User: How does this 73-residue minibinder sit on its target, a bacterial carboxymuconolactone decarboxylase-like domain-containing protein?

Target: MPLIRTISPETATGEIAELYKHIIALRGRVPNSSQIWSISPELYKQQLNFIDYYMTHKTLSAPLLACVRLLVSSNTNCQYCIDFNTALLVNLMGWQMDDVAHLKQTQQSPKLSEKENKMLTFVLKSVKNCKKADVADLNALRALGWDDADILDAVQHGARMSAIDVILNTFDVELDTVL

Starting design: MTEENRKILKSIRSLFENGYEKLDKKDADQVYFQALFLLNQIISTDDDEEVKEEAKDLKKLVKEYVKEYEKKN

Predicted complex (target, then binder):
């Protein structure tokens, strides 16, 4: 049970019930990490729209984004997010557990392209240190073909994951596998 | 991006055809959520019409496996 009140799918009424029906129709279920937002409907909608933005992203691949989330969450010690993204890579994207271990240790992977690995490293550095970017790093990304909009979007994905990790850790959101 | 998506589609198909029915309820629910997430992402983002149609067909297949799982469990 999280440390703050949530509205379960079983007891939801009004606006939250309609939102949950929509989420279930699109995604199959409402995970615990989503339900933490249920008592703040306007912020919940914004969070879902943010997730949807990345679901339709044409240049940041699903494996790259999963790696961003996994490594950011490894740094914040959000076990929920570590487990979720590990399972995504291994169960659905064909990675092995050794590939995940290598990713955690080296912050890069031979299963990603050079272009993707450079972006991954840049995002992790940016989120971890929150400092003025090295211009040489930006120029290296541009030389690999990343547009500035993609660089912004990638850093924002990592930054938003860190913010989500704060919420999940602060309120002790349980792993979905508990029940 | 298209070649990576083909690998993902192959992995999802293999999981549902060869392992899904043996998962316990919690793992089955997570796998279903994640499969829909990835399939919707491929449908929305890949430029290759054959890959998009395969993702749509696999989405239908995944939902059939879930229906059968729910009948047995």
């Amino acid at each position: 049970m999280p440390l703050i009140r949530t509205i379960s799918p079983e007891t939801a009424t009004g606006e939250i019930a309609e939102l949950y029906k929509h989420i279930i129709a699109l995604r199959g279920r409402v995970p615990n990490s989503s339900q933490i937002w249920s008592i703040s409907p306007e912020l919940y909608k914004q969070q879902l729209n943010f997730i949807d933005y990345y679901m339709t992203h044409k240049t940041l691949s699903a494996p790259l984004l999963a790696c961003v989330r996994l490594l950011v969450s490894s740094n914040t010690n959000c076990q929920y997010c570590i487990d979720f993204n590990t399972a995504l890579l291994v169960n659905l994207m064909g990675w092995q557990m050794d590939d995940v271990a290598h990713l955690k240790q080296t912050q890069q992977s031979p299963k990603l392209s050079e272009k993707e690995n450079k972006m991954l490293t840049f995002v992790l550095k940016s989120v971890k240190n929150c400092k003025k970017a090295d211009v040489a790093d930006l120029n290296a990304l541009r030389a690999l073909g990343w547009d500035d909009a993609d660089i912004l979007d990638a850093v924002q994905h990592g930054a938003r994951m860190s913010a989500i990790d704060v919420i999940l850790n602060t309120f002790d959101v349980e792993l979905d596998t508990v029940l | 991006m298209t070649e990576e998506n083909r690998k993902i589609l192959k992995s999802i198909r293999s999981l549902f055809e060869n392992g899904y029915e043996k998962l316990d309820k919690k793992d089955a629910d997570q796998v279903y959520f994640q499969a829909l997430f990835l399939l919707n992402q491929i449908i929305s983002t890949d430029d290759d019409e054959e890959v998009k149609e395969e993702a749509k067909d696999l989405k239908k297949l995944v939902k059939e496996y879930v229906k059968e799982y729910e009948k047995k469990n």

Model: Mainly through helix 2, whose Phe33, Gln34 and Leu38 cover a hydrophobic patch formed by target Phe84, Leu88, Leu92 and Met93. Helix 1 leans on target Pro63, Leu92 and Met93. All structures and binding effects here are computed, not measured.

User: The binder's Met1 touches target Thr59 and Ser61, and its Leu38 touches target Leu88, Leu92 and Met93. Rate M1G plus L38K as positive, negative or null for affinity.

Model: Strongly negative, by prediction. No reliable bound arrangement emerges. Burying lysine's charge may be responsible, though this mutant cannot separate the mutations.

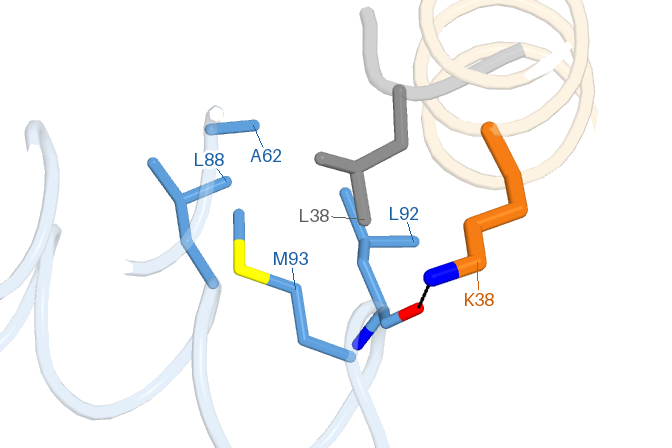
L38K beside target Leu88, Leu92 and Met93, with the old side chain gray, the new orange and target residues blue. Each close-up shows one of several predicted models, with close polar atoms joined by dashes; the text counts only contacts that most of the models share.

User: Gln30 in helix 2 grazes target Arg29 and Ala87. Would you expect Q30L to destabilise the complex?

Model: No, the complex is predicted to be stabilised. Leu30 rests against target Phe84, probably suiting that ring better than a polar amide does. Binder Asp29 and Glu70 also gain salt bridges to target Arg29, although binder Lys25 brings a like charge nearby. Q30L enters the working design.

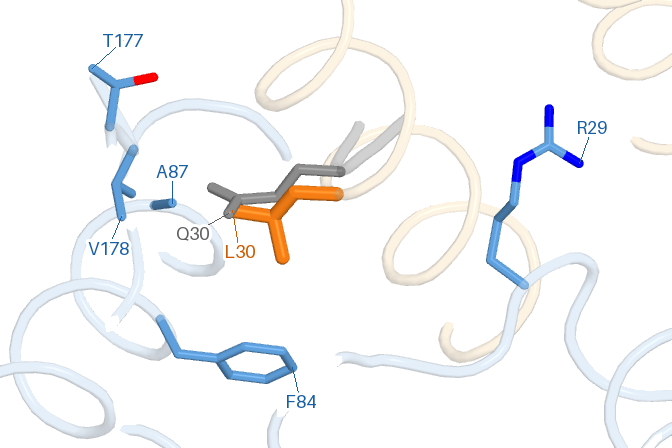
Q30L beside target Arg29, Phe84 and Ala87.

User: Do L30M, at that Phe84 contact, and S44K, where helix 2 brushes target Met55 and Thr56, strengthen the binder's hold?

Model: No, predicted binding gets much weaker. Binder Lys44 meets target Thr56, but the methionine only skims target Phe84. Looser packing may contribute, as may the added charge.

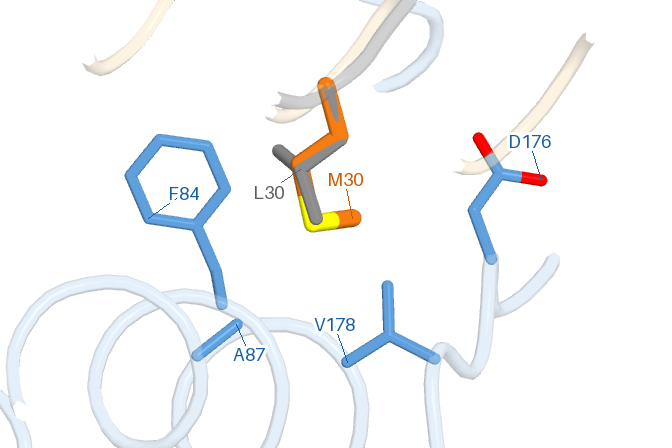
L30M beside target Phe84, Ala87 and Asp176.

User: If L38K, facing target Leu88, Leu92 and Met93, were the only difference from the working design, would binding remain the same?

Model: No, it is predicted to fall sharply, again with no dependable placement. Lysine alone is enough, presumably because this greasy patch cannot compensate for stripping water from a charge.

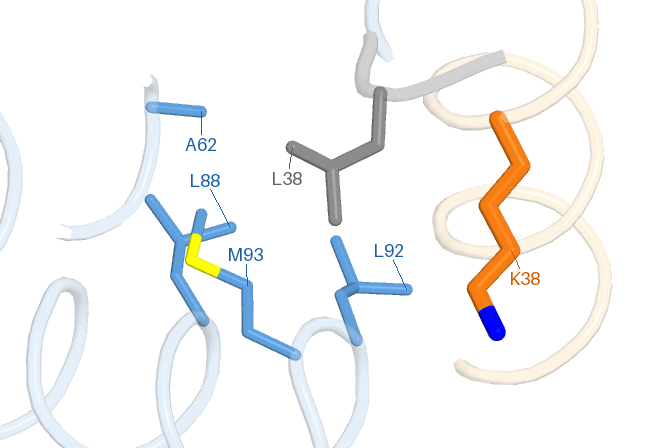
L38K beside target Ala62, Leu88, Leu92 and Met93.

User: Tyr32 in helix 2 lies against target Arg29. How do you rate Y32T for affinity?

Model: Negative, the predictions suggest. Threonine keeps no lasting contact and is probably too short to replace a ring lying along arginine.

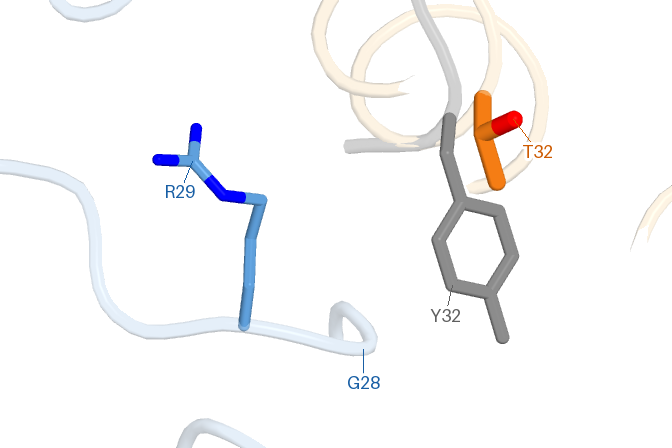
Y32T beside target Gly28 and Arg29.

User: Binder Lys26 in helix 2 forms a salt bridge with target Asp176, as Glu70 in helix 3 does with target Arg29. Would K26R plus E70N destabilise the complex?

Model: Yes, destabilisation is expected. The new arginine hydrogen-bonds to target Asp176's backbone and touches target Thr177 and Val178, while the asparagine disengages. Both bridges vanish, as does binder Asp29's, plausibly outweighing the gains. Neither mutation can be singled out.

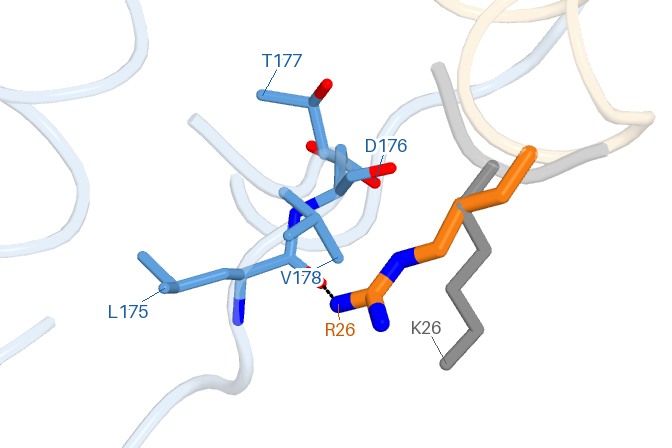
K26R beside target Asp176, Thr177 and Val178.

User: Binder Glu53 and Lys71 in helix 3 have no persistent target contacts. Do E53K and K71E strengthen the hold?

Model: No, modelled binding stays roughly where it was, probably because neither replacement engages the target either. They are not kept.

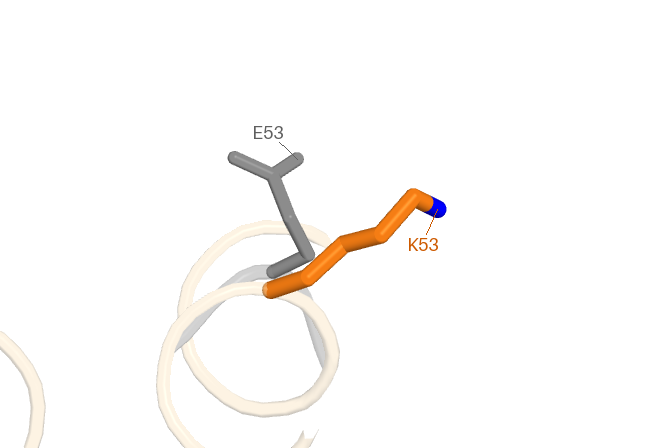
E53K, with no target residue near enough to draw.

User: Leu15 in helix 1 touches target Asn91, and Asp27 in helix 2 grazes target Thr177 and Val178. With only L15M and D27Q changed, would binding remain the same?

Model: No, it is predicted to increase. The methionine spans target Asn91 and Leu92, the glutamine brushes Asn91, and binder Ser11 gains contact with target Leu92. Methionine's longer reach may help, but the credit cannot be divided. Both join the working design.

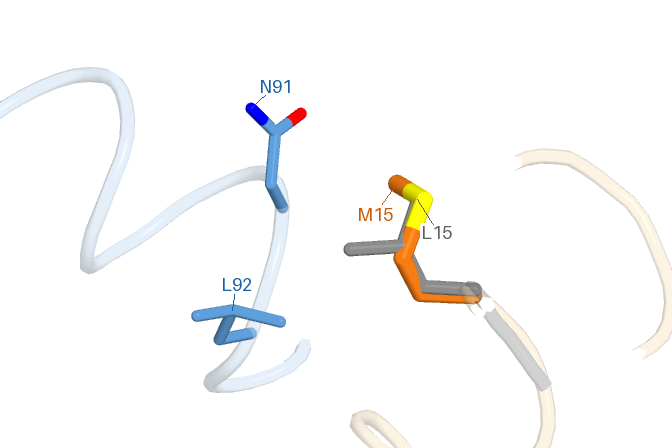
L15M beside target Asn91 and Leu92.

User: Ser11 in helix 1 touches target Leu92 and Met93, and Gln34 in helix 2 touches target Phe84 and Leu88. They hydrogen-bond to the target backbone at Gly94 and Phe84, respectively. Rate S11N plus Q34V.

Model: Strongly negative for computed affinity. Valine still nestles into the hydrophobic patch, but asparagine makes only glancing contact. Both hydrogen bonds disappear, and either loss could matter.

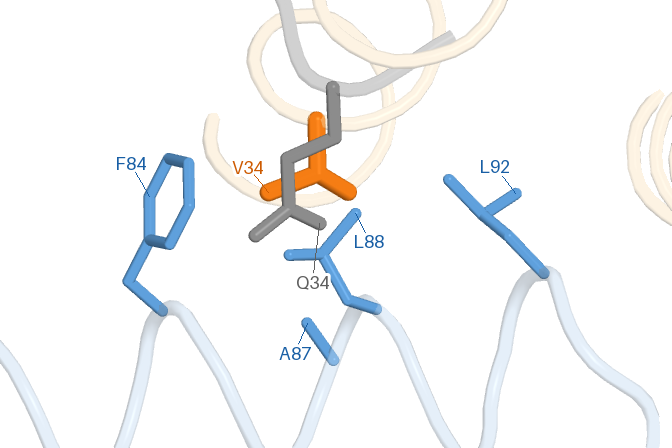
Q34V beside target Phe84, Ala87, Leu88 and Leu92.

User: Ala35 in helix 2 scarcely reaches target Leu92, while binder Glu70 pairs with target Arg29. Would A35G plus E70D destabilise the complex?

Model: No, predicted stability stays about the same. Glycine remains marginal and aspartate keeps the salt bridge, suggesting that a shorter acid suffices. Neither is carried forward.

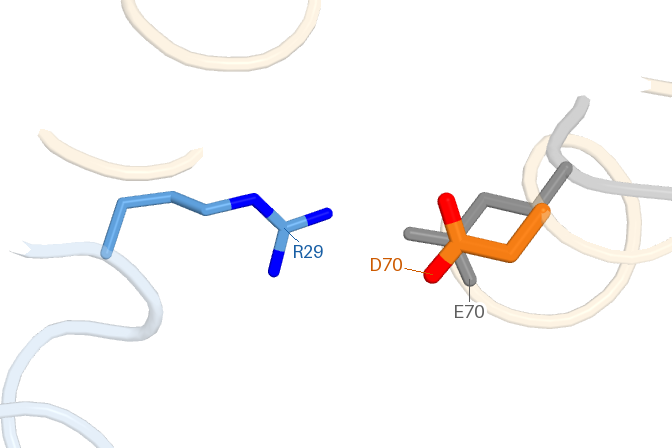
E70D beside target Arg29.

User: Phe37 in helix 2 rests on target Met55. Does F37D strengthen the hold?

Model: Yes, it strengthens predicted binding. Aspartate keeps that contact and adds a salt bridge to target Arg27, which probably more than repays losing the ring. The working design takes F37D.

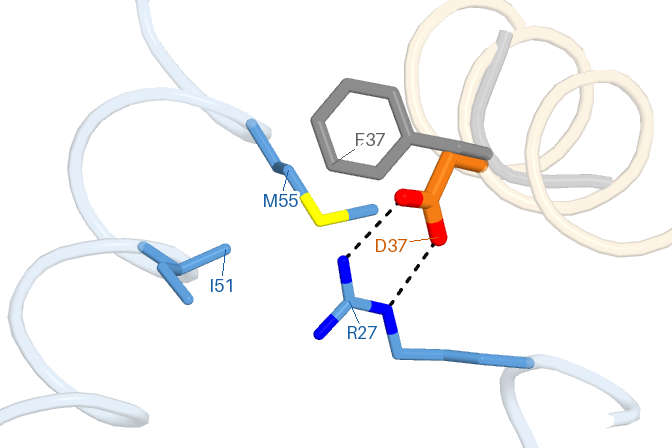
F37D beside target Arg27, Ile51 and Met55.

User: Asp47, in a binder loop, forms a salt bridge with target Lys58. If D47E were the only difference, would binding remain the same?

Model: Yes, it is expected to stay similar. Glutamate loses the bridge, so that pairing seems to contribute little. The binder keeps Asp47.

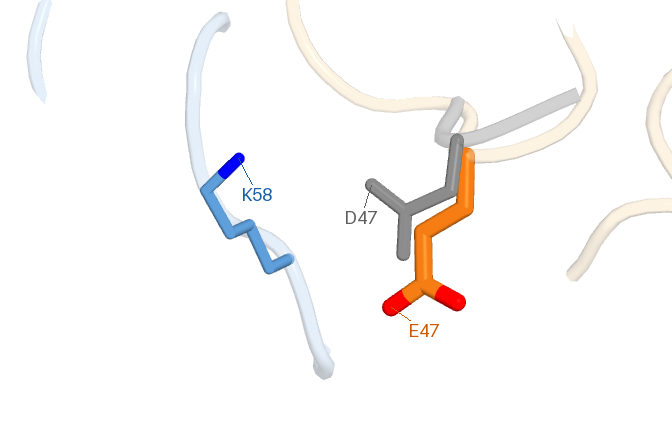
D47E beside target Lys58.

User: Thr45, late in helix 2, sits against target Thr56. How do you rate T45S?

Model: Strongly negative, as modelled. Serine loses the contact, although binder Asp46 gains a salt bridge to target Lys58. Threonine's methyl group probably supplies useful packing, but the contacts hardly explain so large a drop.

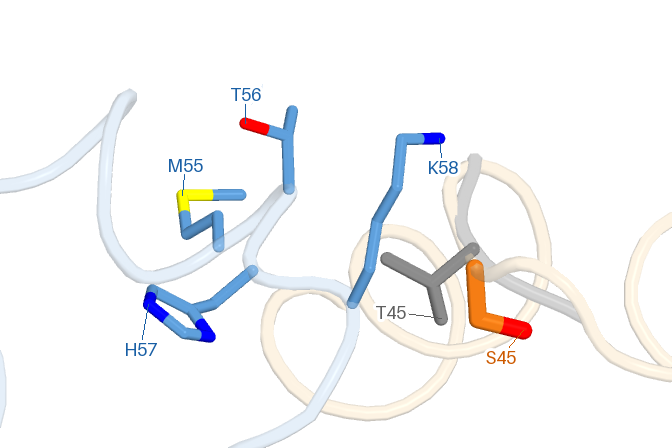
T45S beside target Thr56, His57 and Lys58.

User: Ile12 in helix 1 touches target Leu92. Would you expect I12T to destabilise the complex?

Model: No, computed stability is about unchanged. Threonine still touches that leucine and hydrogen-bonds to its backbone, perhaps offsetting binder Ser11's lost contact there. The mutation is not kept.

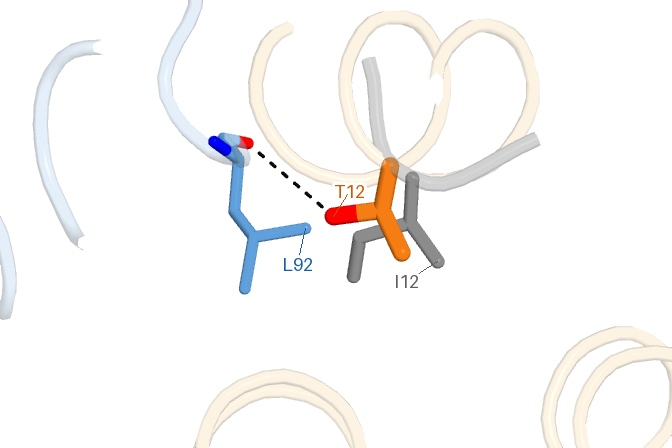
I12T beside target Leu92.

User: Does L38Y, replacing the leucine against target Leu88, Leu92 and Met93, strengthen the hold?

Model: No, predicted binding gets far weaker. Tyrosine reaches target Met55 and Ala62 but leaves Leu92, while helix 1 loses its contacts with target Pro63. The bulky ring probably displaces the binder.

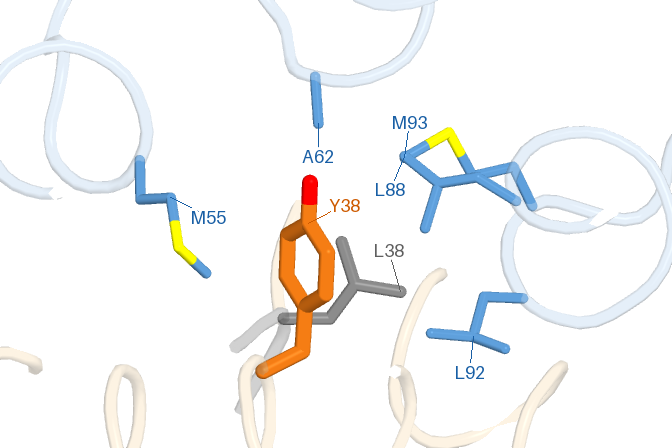
L38Y beside target Met55, Ala62, Leu88, Leu92 and Met93.

User: Which design comes out best?

Model: The one carrying L15M, D27Q, Q30L and F37D, which has a confidently modelled interface and is predicted to bind far better than the start.

Final design: MTEENRKILKSIRSMFENGYEKLDKKQADLVYFQALDLLNQIISTDDDEEVKEEAKDLKKLVKEYVKEYEKKN

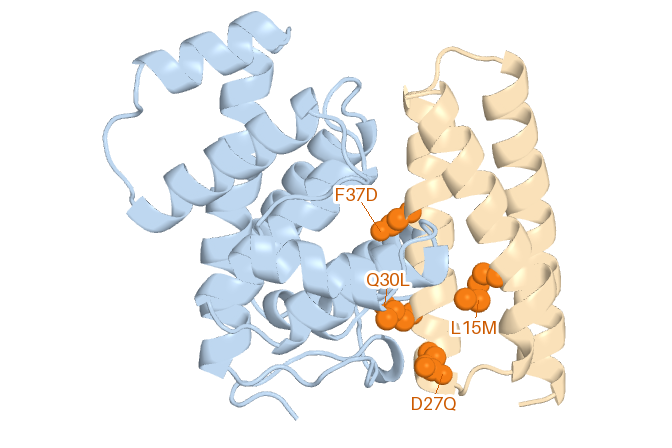
The final complex, with the target pale blue, the binder pale orange and side chains differing from the start as orange spheres.

User: What does this target want from a binder?

Model: The predictions favor closely fitting hydrophobic side chains over the target's patch from Phe84 to Met93: leucine at binder positions 30 and 38, supported by Phe33, and Met15, whose benefit is seen only together with Gln27. They also favor acids facing the target's arginines, with binder Asp37 at target Arg27, and binder Asp29 and either acid at position 70 at target Arg29.

On the binder, they favor keeping Tyr32 and Thr45 and, less certainly because the evidence comes from paired mutations, Ser11, Lys26, Gln34 and Ser44. They argue against lysine or tyrosine at 38, smaller side chains at 32 and 45, and combinations that give up the backbone hydrogen bonds or several salt bridges at once.